Designing a minibinder against ComK

The target is the ComK protein from Anaerococcus.

Target sequence: MDKVVAILPTIIKGVGIGCEVYTNKKVFVDRRSCEVFLKHMACERSISVKLMHKNIREILKVSRNLPYCIDAFNVFFPFKINQTENDDFRRGFVNCYYVRDIKNSTIILKNGMTLSSLNRDRALKNNFNNASKIMYMKFARDMAKMRRSMDFIDEIAL

Starting binder sequence: SDHYVIPEFFQTLSDALDSRDADRIQAAFGDILSDPEIVATFTDDELRILEDAYNAGDLRALVLEGIKILDRLIANYINDN

Predicted starting complex, target first:
Amino acid sequence: MDKVVAILPTIIKGVGIGCEVYTNKKVFVDRRSCEVFLKHMACERSISVKLMHKNIREILKVSRNLPYCIDAFNVFFPFKINQTENDDFRRGFVNCYYVRDIKNSTIILKNGMTLSSLNRDRALKNNFNNASKIMYMKFARDMAKMRRSMDFIDEIAL
Amino acid sequence: SDHYVIPEFFQTLSDALDSRDADRIQAAFGDILSDPEIVATFTDDELRILEDAYNAGDLRALVLEGIKILDRLIANYINDN
């Protein structure tokens, strides 16, 4: 399955505001706004966005610019891409796992792609750090599954 | 800088263990030990234990030590950030 790297707002003639979805293989357009698309990704995994954000607020102790956590490798944080009053067009979202660096109001991705932001570096880094903490807490939880591999390791070893 | 290295190590080991294939697990540790960025996160003792287990083909020792290293790296990242 293609891995989602970034989700950017776009205007679709005759439709309204949708999103451009960047994956590791291709770019496609979706008629849903960025956050409706993220909600769809969460719903495919039977995740309530309301409960997700409640838990994230409790963990991070912040109320704004919350990341979306689909799983450990799909934690998305917002960044401002357009100066507008329209909430659906103002922000893009980027997968924390693919971020290589943040400098000069630019998110530099592992694949060399860059995303220009209207946020200052401090705000971008804060959003990134919040998402990264959630990602690593998911890794810590997933370590329980990894430790259970010891149950079968003797059976496959010769 | 270490943000990228720990997830790569985690993914490599997790995918290998999910395969339940002894040769793939051994090969994954070969890849790990050949990655200078991942190896730079190991203590000298951790590296020695992994290399000895790898050369012996001791899957249990490899997986046990790999899990211990990941636990340490993840805990340290969370505590530092």

Nothing here was measured: all structures and all changes in binding are computed predictions.

Q: The starting binder is the first template. Its Y4, in helix 1, packs against target V99, R100 and K110 and hydrogen-bonds to the R100 backbone. Its R60, in helix 5, touches target M150 and I153 and forms a salt bridge with D154. What does Y4H/R60L do?

A: Predicted binding is greatly reduced, and the template stays. H4 keeps only target K110, and L60 only I153. Losing polar anchors on both helices may be too costly, though neither mutation is isolated.

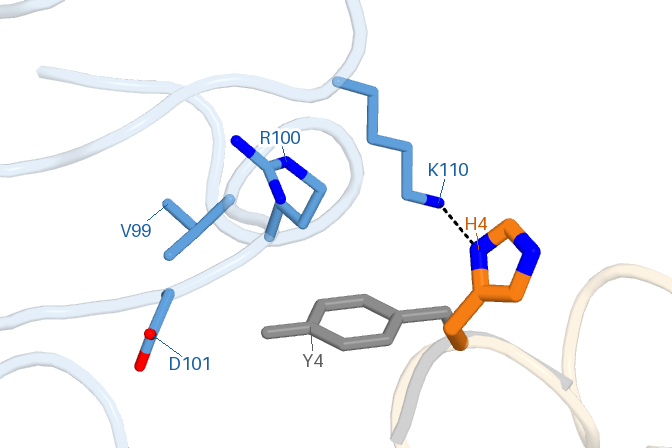
Y4H beside target V99, R100, D101 and K110, with the old side chain gray, the new one orange and target residues blue. Dashes in these pictures mark polar contacts in a single prediction; some don't hold up in repeat predictions, and the text doesn't count them.

Q: In binder helix 5, L64 grazes target M150, while I74 rests on F139, A140 and M143. How does L64I/I74V fare?

A: Predicted binding is essentially unchanged, so neither mutation is kept. I64 packs against target M150, and V74 trades M143 for Y136. Similar hydrophobic side chains seem able to cover this surface.

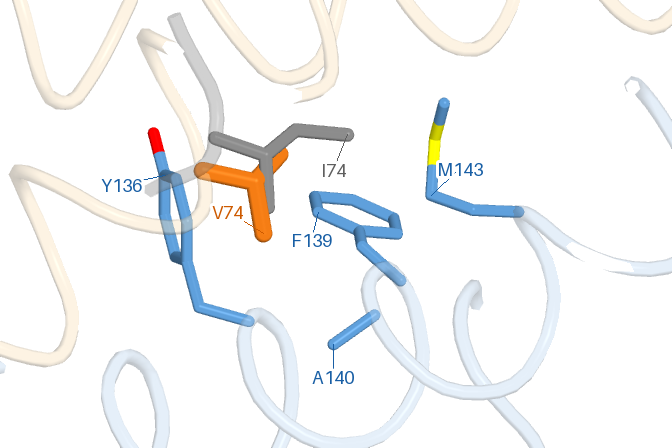
I74V with target Y136, F139, A140 and M143.

Q: Binder F10, in helix 1, lies against target F73, F139, D142, M143 and M146. What follows from F10Y?

A: Predicted binding is improved, and this variant becomes the template. Y10 retains all those contacts except D142, while binder P7 picks up target M135. A hydroxyl could suit a hydrophobic site with an acidic edge, but it shows no hydrogen bond here, so the contacts do not fully explain the gain.

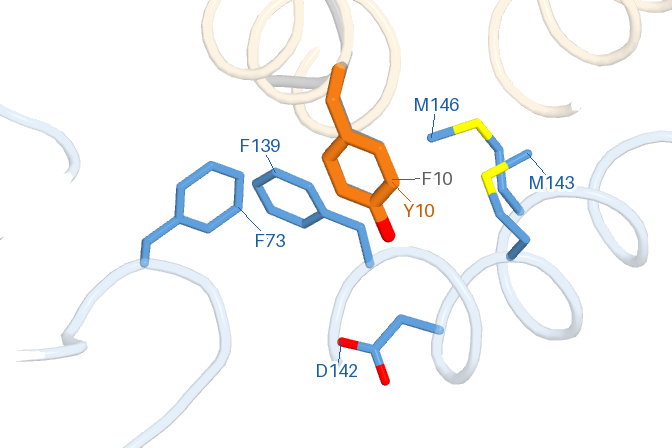
F10Y among target F73, F139, D142, M143 and M146.

Q: Binder D21 sits in a loop and only brushes target I156. Does removing its charge with D21N matter?

A: The variant leaves predicted binding unchanged and is set aside. N21 is just as peripheral, so the charge probably contributes little.

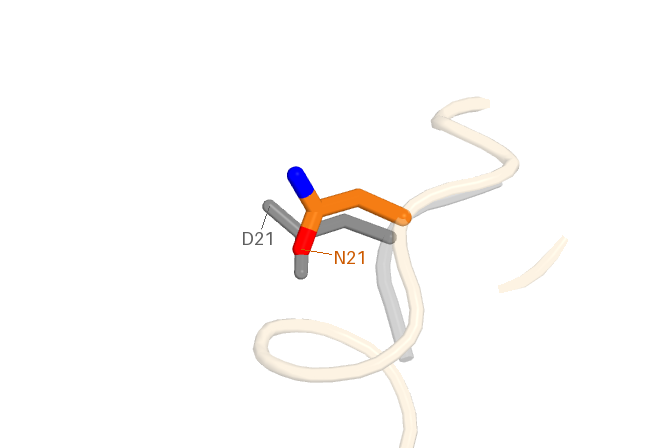
D21N, with no target residue near enough to draw.

Q: In binder helix 1, H3 touches target F128 and makes a backbone hydrogen bond to Y136, while S14 hardly reaches M146. What about H3M/S14L?

A: Predicted binding is sharply reduced, and both mutations are dropped. M3 preserves the histidine's contacts, and L14 packs against target F73 and M146. Binder Y77 loses its hydrogen bond to target S132, but little else accounts for so large a fall.

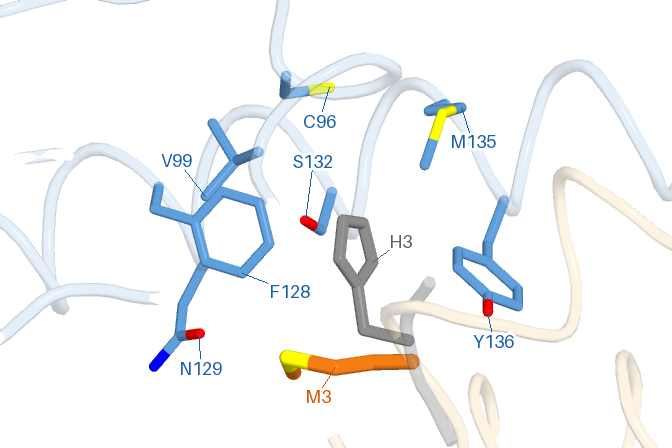
H3M near target F128, N129, S132 and Y136.

Q: Binder Q11, in helix 1, touches target F73 and Y97 and hydrogen-bonds to the latter. Binder R60 still meets target M150, I153 and D154. What happens with Q11T/R60I?

A: There is no real change in predicted binding, and the template holds. T11 keeps only target F73, and I60 loses the salt bridge. Binder Y10 gains a hydrogen bond to target D142 and binder L64 settles on M150, perhaps compensating. The salt bridge appears dispensable, so its loss alone is unlikely to explain Y4H/R60L.

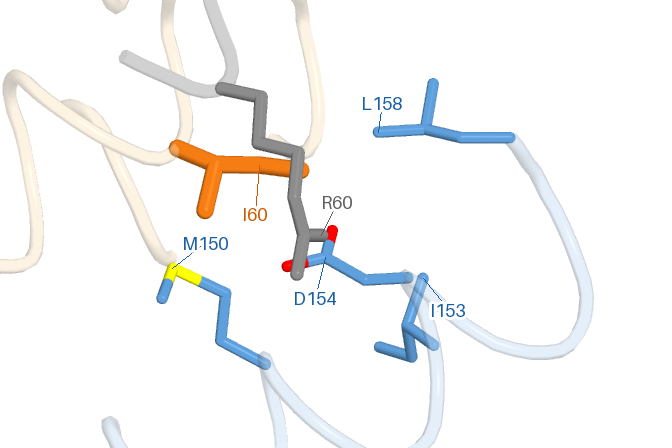
R60I beside target M150, I153 and D154.

Q: In binder helix 5, D71 forms a salt bridge with target R147, and Y77 lies against S132 and Y136, hydrogen-bonding to S132. What does D71E/Y77F bring?

A: Predicted binding is improved, and both mutations join F10Y in the template. The longer E71 keeps the salt bridge and also packs against target M143. The binder shifts, placing F77 against target Y97, M135 and F139 and moving binder H3 to target K110 and N111. Without a hydroxyl, the ring may better suit this hydrophobic patch, although either mutation could be responsible.

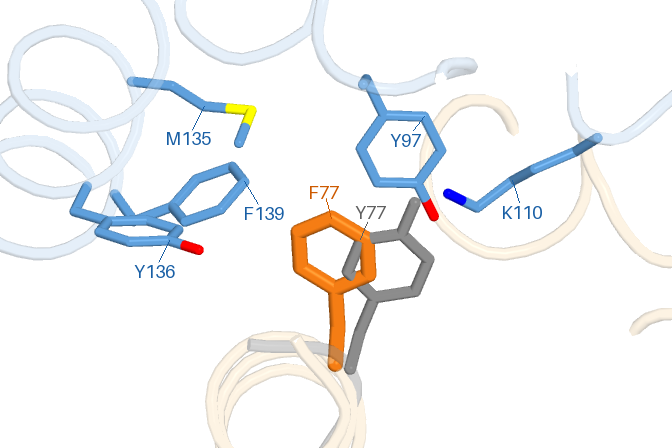
Y77F with target Y97, M135, Y136 and F139, the old binder overlaid on the new pose.

Q: In the shifted pose, binder D21 still only skims target I156. How does D21N fare on this template?

A: Again predicted binding is unchanged, and the mutation is not kept. N21 gains no contact, as expected at the rim of an interface.

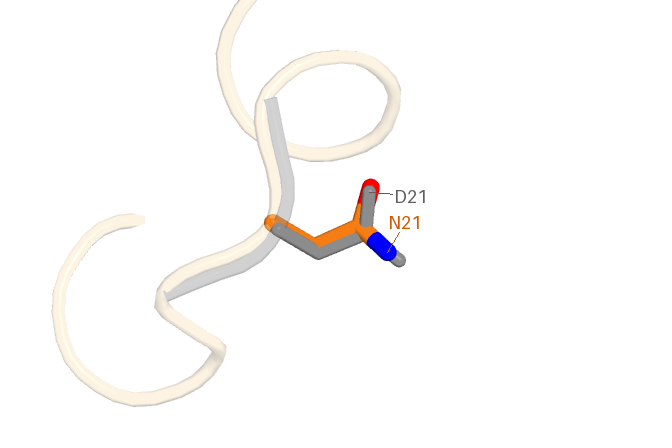
D21N, with no target residue within drawing range.

Q: Binder H3 now touches target K110 and N111 and hydrogen-bonds to the K110 backbone. Binder Y4 lies against target K3, N24 and Y98. What is the effect of H3I/Y4D?

A: Predicted binding stays about level, and the template is retained. I3 packs against target Y97, Y98 and K110, while D4 hydrogen-bonds to N24 and Y98. These contacts may offset those lost, including the salt bridge from binder E8 to target K3.

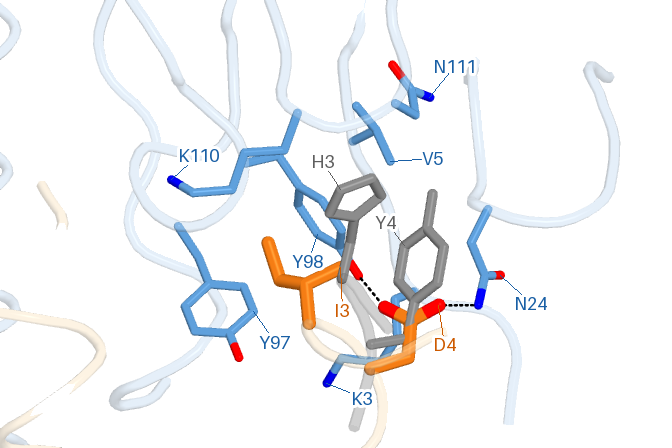
H3I/Y4D near target K3, N24, Y97, Y98, K110 and N111.

Q: Binder S14 makes only glancing contact with target M146. What does S14L do alone?

A: It leaves predicted binding unchanged and is not adopted. L14 packs against target M146, but binder H3 loses its hydrogen bond to K110. Leucine is tolerated here, so the earlier fall with H3M/S14L may reflect H3M, the pairing or the older pose.

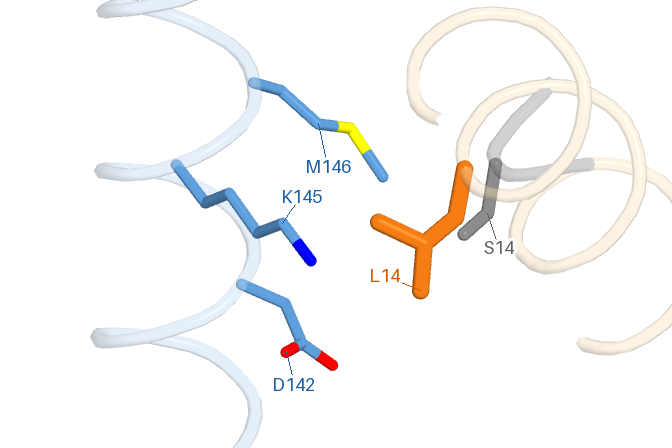
S14L beside target D142, K145 and M146.

Q: Binder E8, in helix 1, forms a salt bridge with target K3. What comes of shortening it with E8D?

A: Predicted binding is reduced, so E8 stays. D8 instead pairs with target K110 and hydrogen-bonds to Y97, while binder H3 loses its K110 hydrogen bond and N111 contact. Aspartate's shorter reach and weaker preference for helices may unsettle this end of the binder.

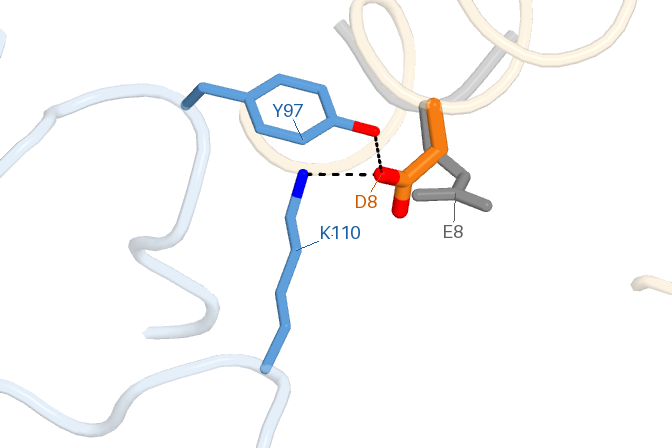
E8D with target Y97 and K110, the old binder overlaid on the new pose.

Q: Binder Q11 now hydrogen-bonds to target K3. How does the aromatic replacement Q11F fare?

A: With predicted binding unchanged, the template remains. F11 packs against target F73, Y97 and F139, but the binder shifts and its H3 leaves target K110 and N111 for F128. Aromatic packing seems to replace the polar contacts without a net gain.

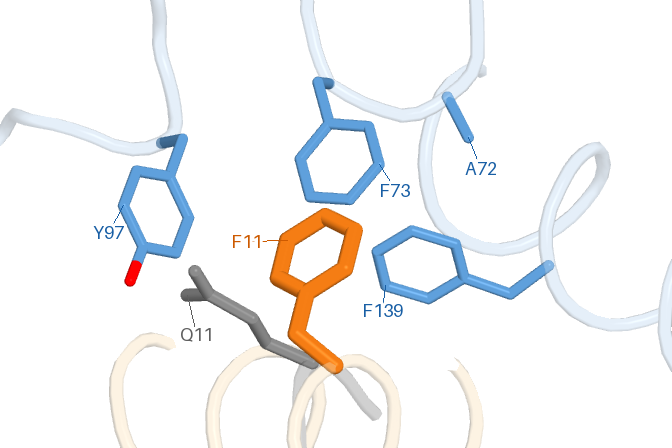
Q11F with target A72, F73, Y97 and F139, the old binder overlaid on the new pose.

Q: Q11F/D21N alters both the binder's link to target K3 and its loop residue near I156. What results?

A: Predicted binding is unchanged, and the pair is discarded. The pose shifts again, with F11 on target F73 and Y97 and N21 still marginal. Two individually neutral mutations appear neutral together.

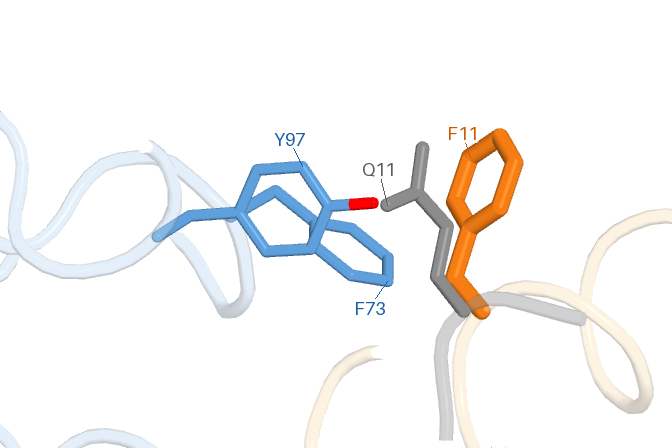
Q11F with target F73 and Y97, the old binder overlaid on the new pose.

Q: Binder I6, in helix 1, rests on target F73, and D21 remains at the fringe by I156. What about I6M/D21N?

A: The template stands, as predicted binding is about the same. The flexible M6 reaches target Y97 as well as F73, and N21 adds nothing. The extra contact is perhaps too modest to matter.

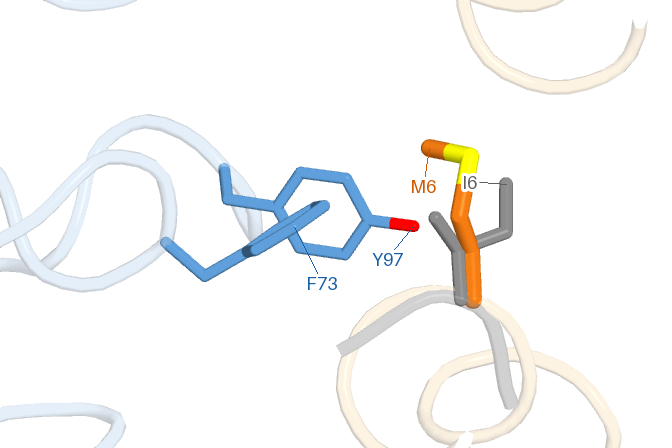
I6M beside target F73 and Y97.

Q: The binder's loop residue R20 lies against target F152. What does R20L do?

A: No change in predicted binding emerges, and R20 stays. L20 leaves target F152 and only grazes I156, suggesting that this loop carries little of the interface.

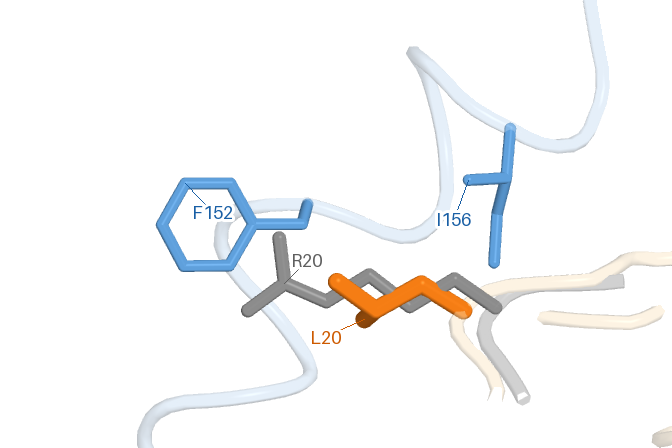
R20L near target F152 and I156.

Q: Binder Q11 bonds to target K3, while E65, in helix 5, has no lasting target contact. How does Q11F/E65T fare?

A: Predicted binding is greatly reduced, and the variant is dropped. The pose shifts, F11 touches only target F73, and T65 makes no steady contact. Since Q11F alone is neutral, E65T or the combination is implicated. Threonine's branched side chain may destabilize the helix, something the contacts cannot show.

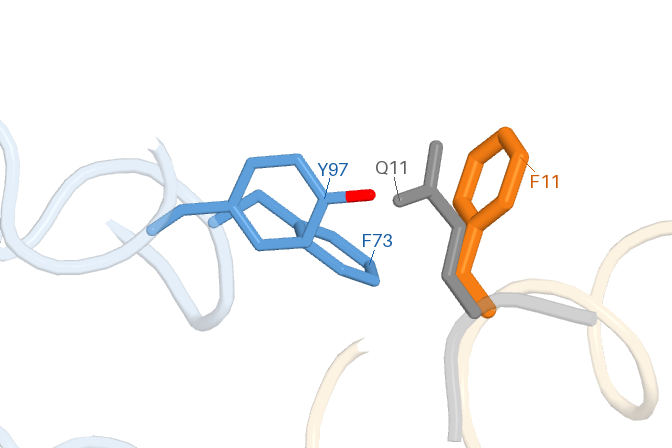
Q11F with target F73 and Y97, the old binder overlaid on the new pose.

Q: In binder helix 5, I67 packs against target M146 and R147, and I74 against F139 and M143. What follows from I67V/I74A?

A: Predicted binding is strongly reduced, so both isoleucines stay. The binder shifts, V67 trades target M146 for M143, and A74 touches only Y136. Valine was tolerated at 74 earlier, but alanine, together with a smaller residue at 67, probably leaves the hydrophobic face underfilled.

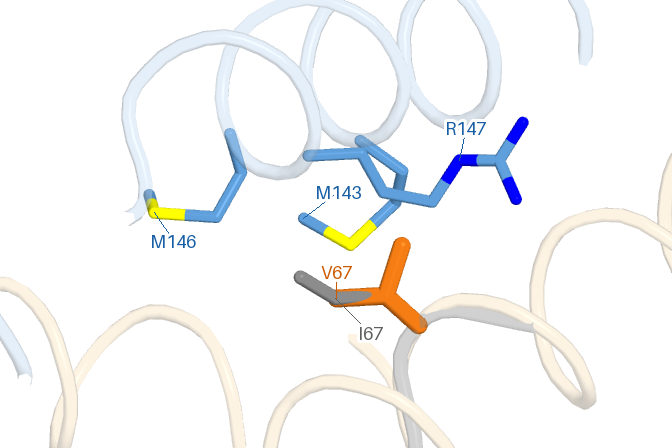
I67V with target M143, M146 and R147, the old binder overlaid on the new pose.

The best design carries F10Y/D71E/Y77F. Its predicted binding is much improved over the start, and its interface is modelled with confidence.

Final binder sequence: SDHYVIPEFYQTLSDALDSRDADRIQAAFGDILSDPEIVATFTDDELRILEDAYNAGDLRALVLEGIKILERLIANFINDN

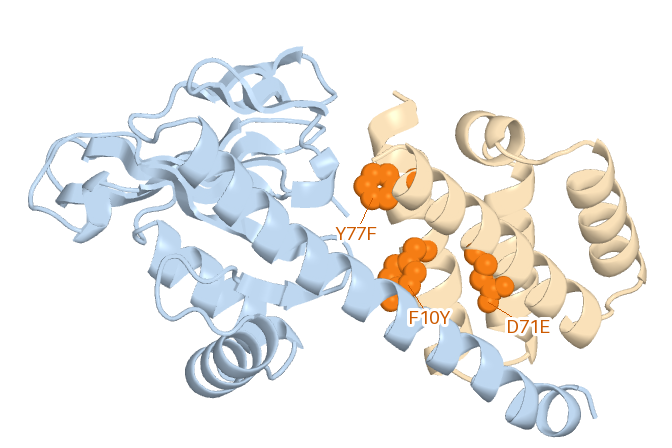
The final complex, with the target pale blue, the binder pale orange and side chains that differ from the start as orange spheres.

The predictions favor a binder whose helices 1 and 5 cover the target's hydrophobic stretch from M135 to I156, along with F73 and Y97. Tyrosine suits binder position 10, packing against target F73 and M146 and, in the final model, hydrogen-bonding to D142. Phenylalanine at binder 77, against target Y97, M135 and F139, is favored together with glutamate at 71, which reaches target R147. Binder L13, L17, V63, I67, L70, I74 and I78 supply the aliphatic packing, and glutamate is preferred to aspartate at 8, opposite target K3.

Binder positions 20 and 21 appear permissive, and larger hydrophobic residues at 6, 11 or 14 bring no predicted gain. The predictions argue against shrinking binder 67 and 74 together, against Y4H/R60L and H3M/S14L in the earlier pose, and against assuming that a helix residue such as E65 is free to change because it misses the target.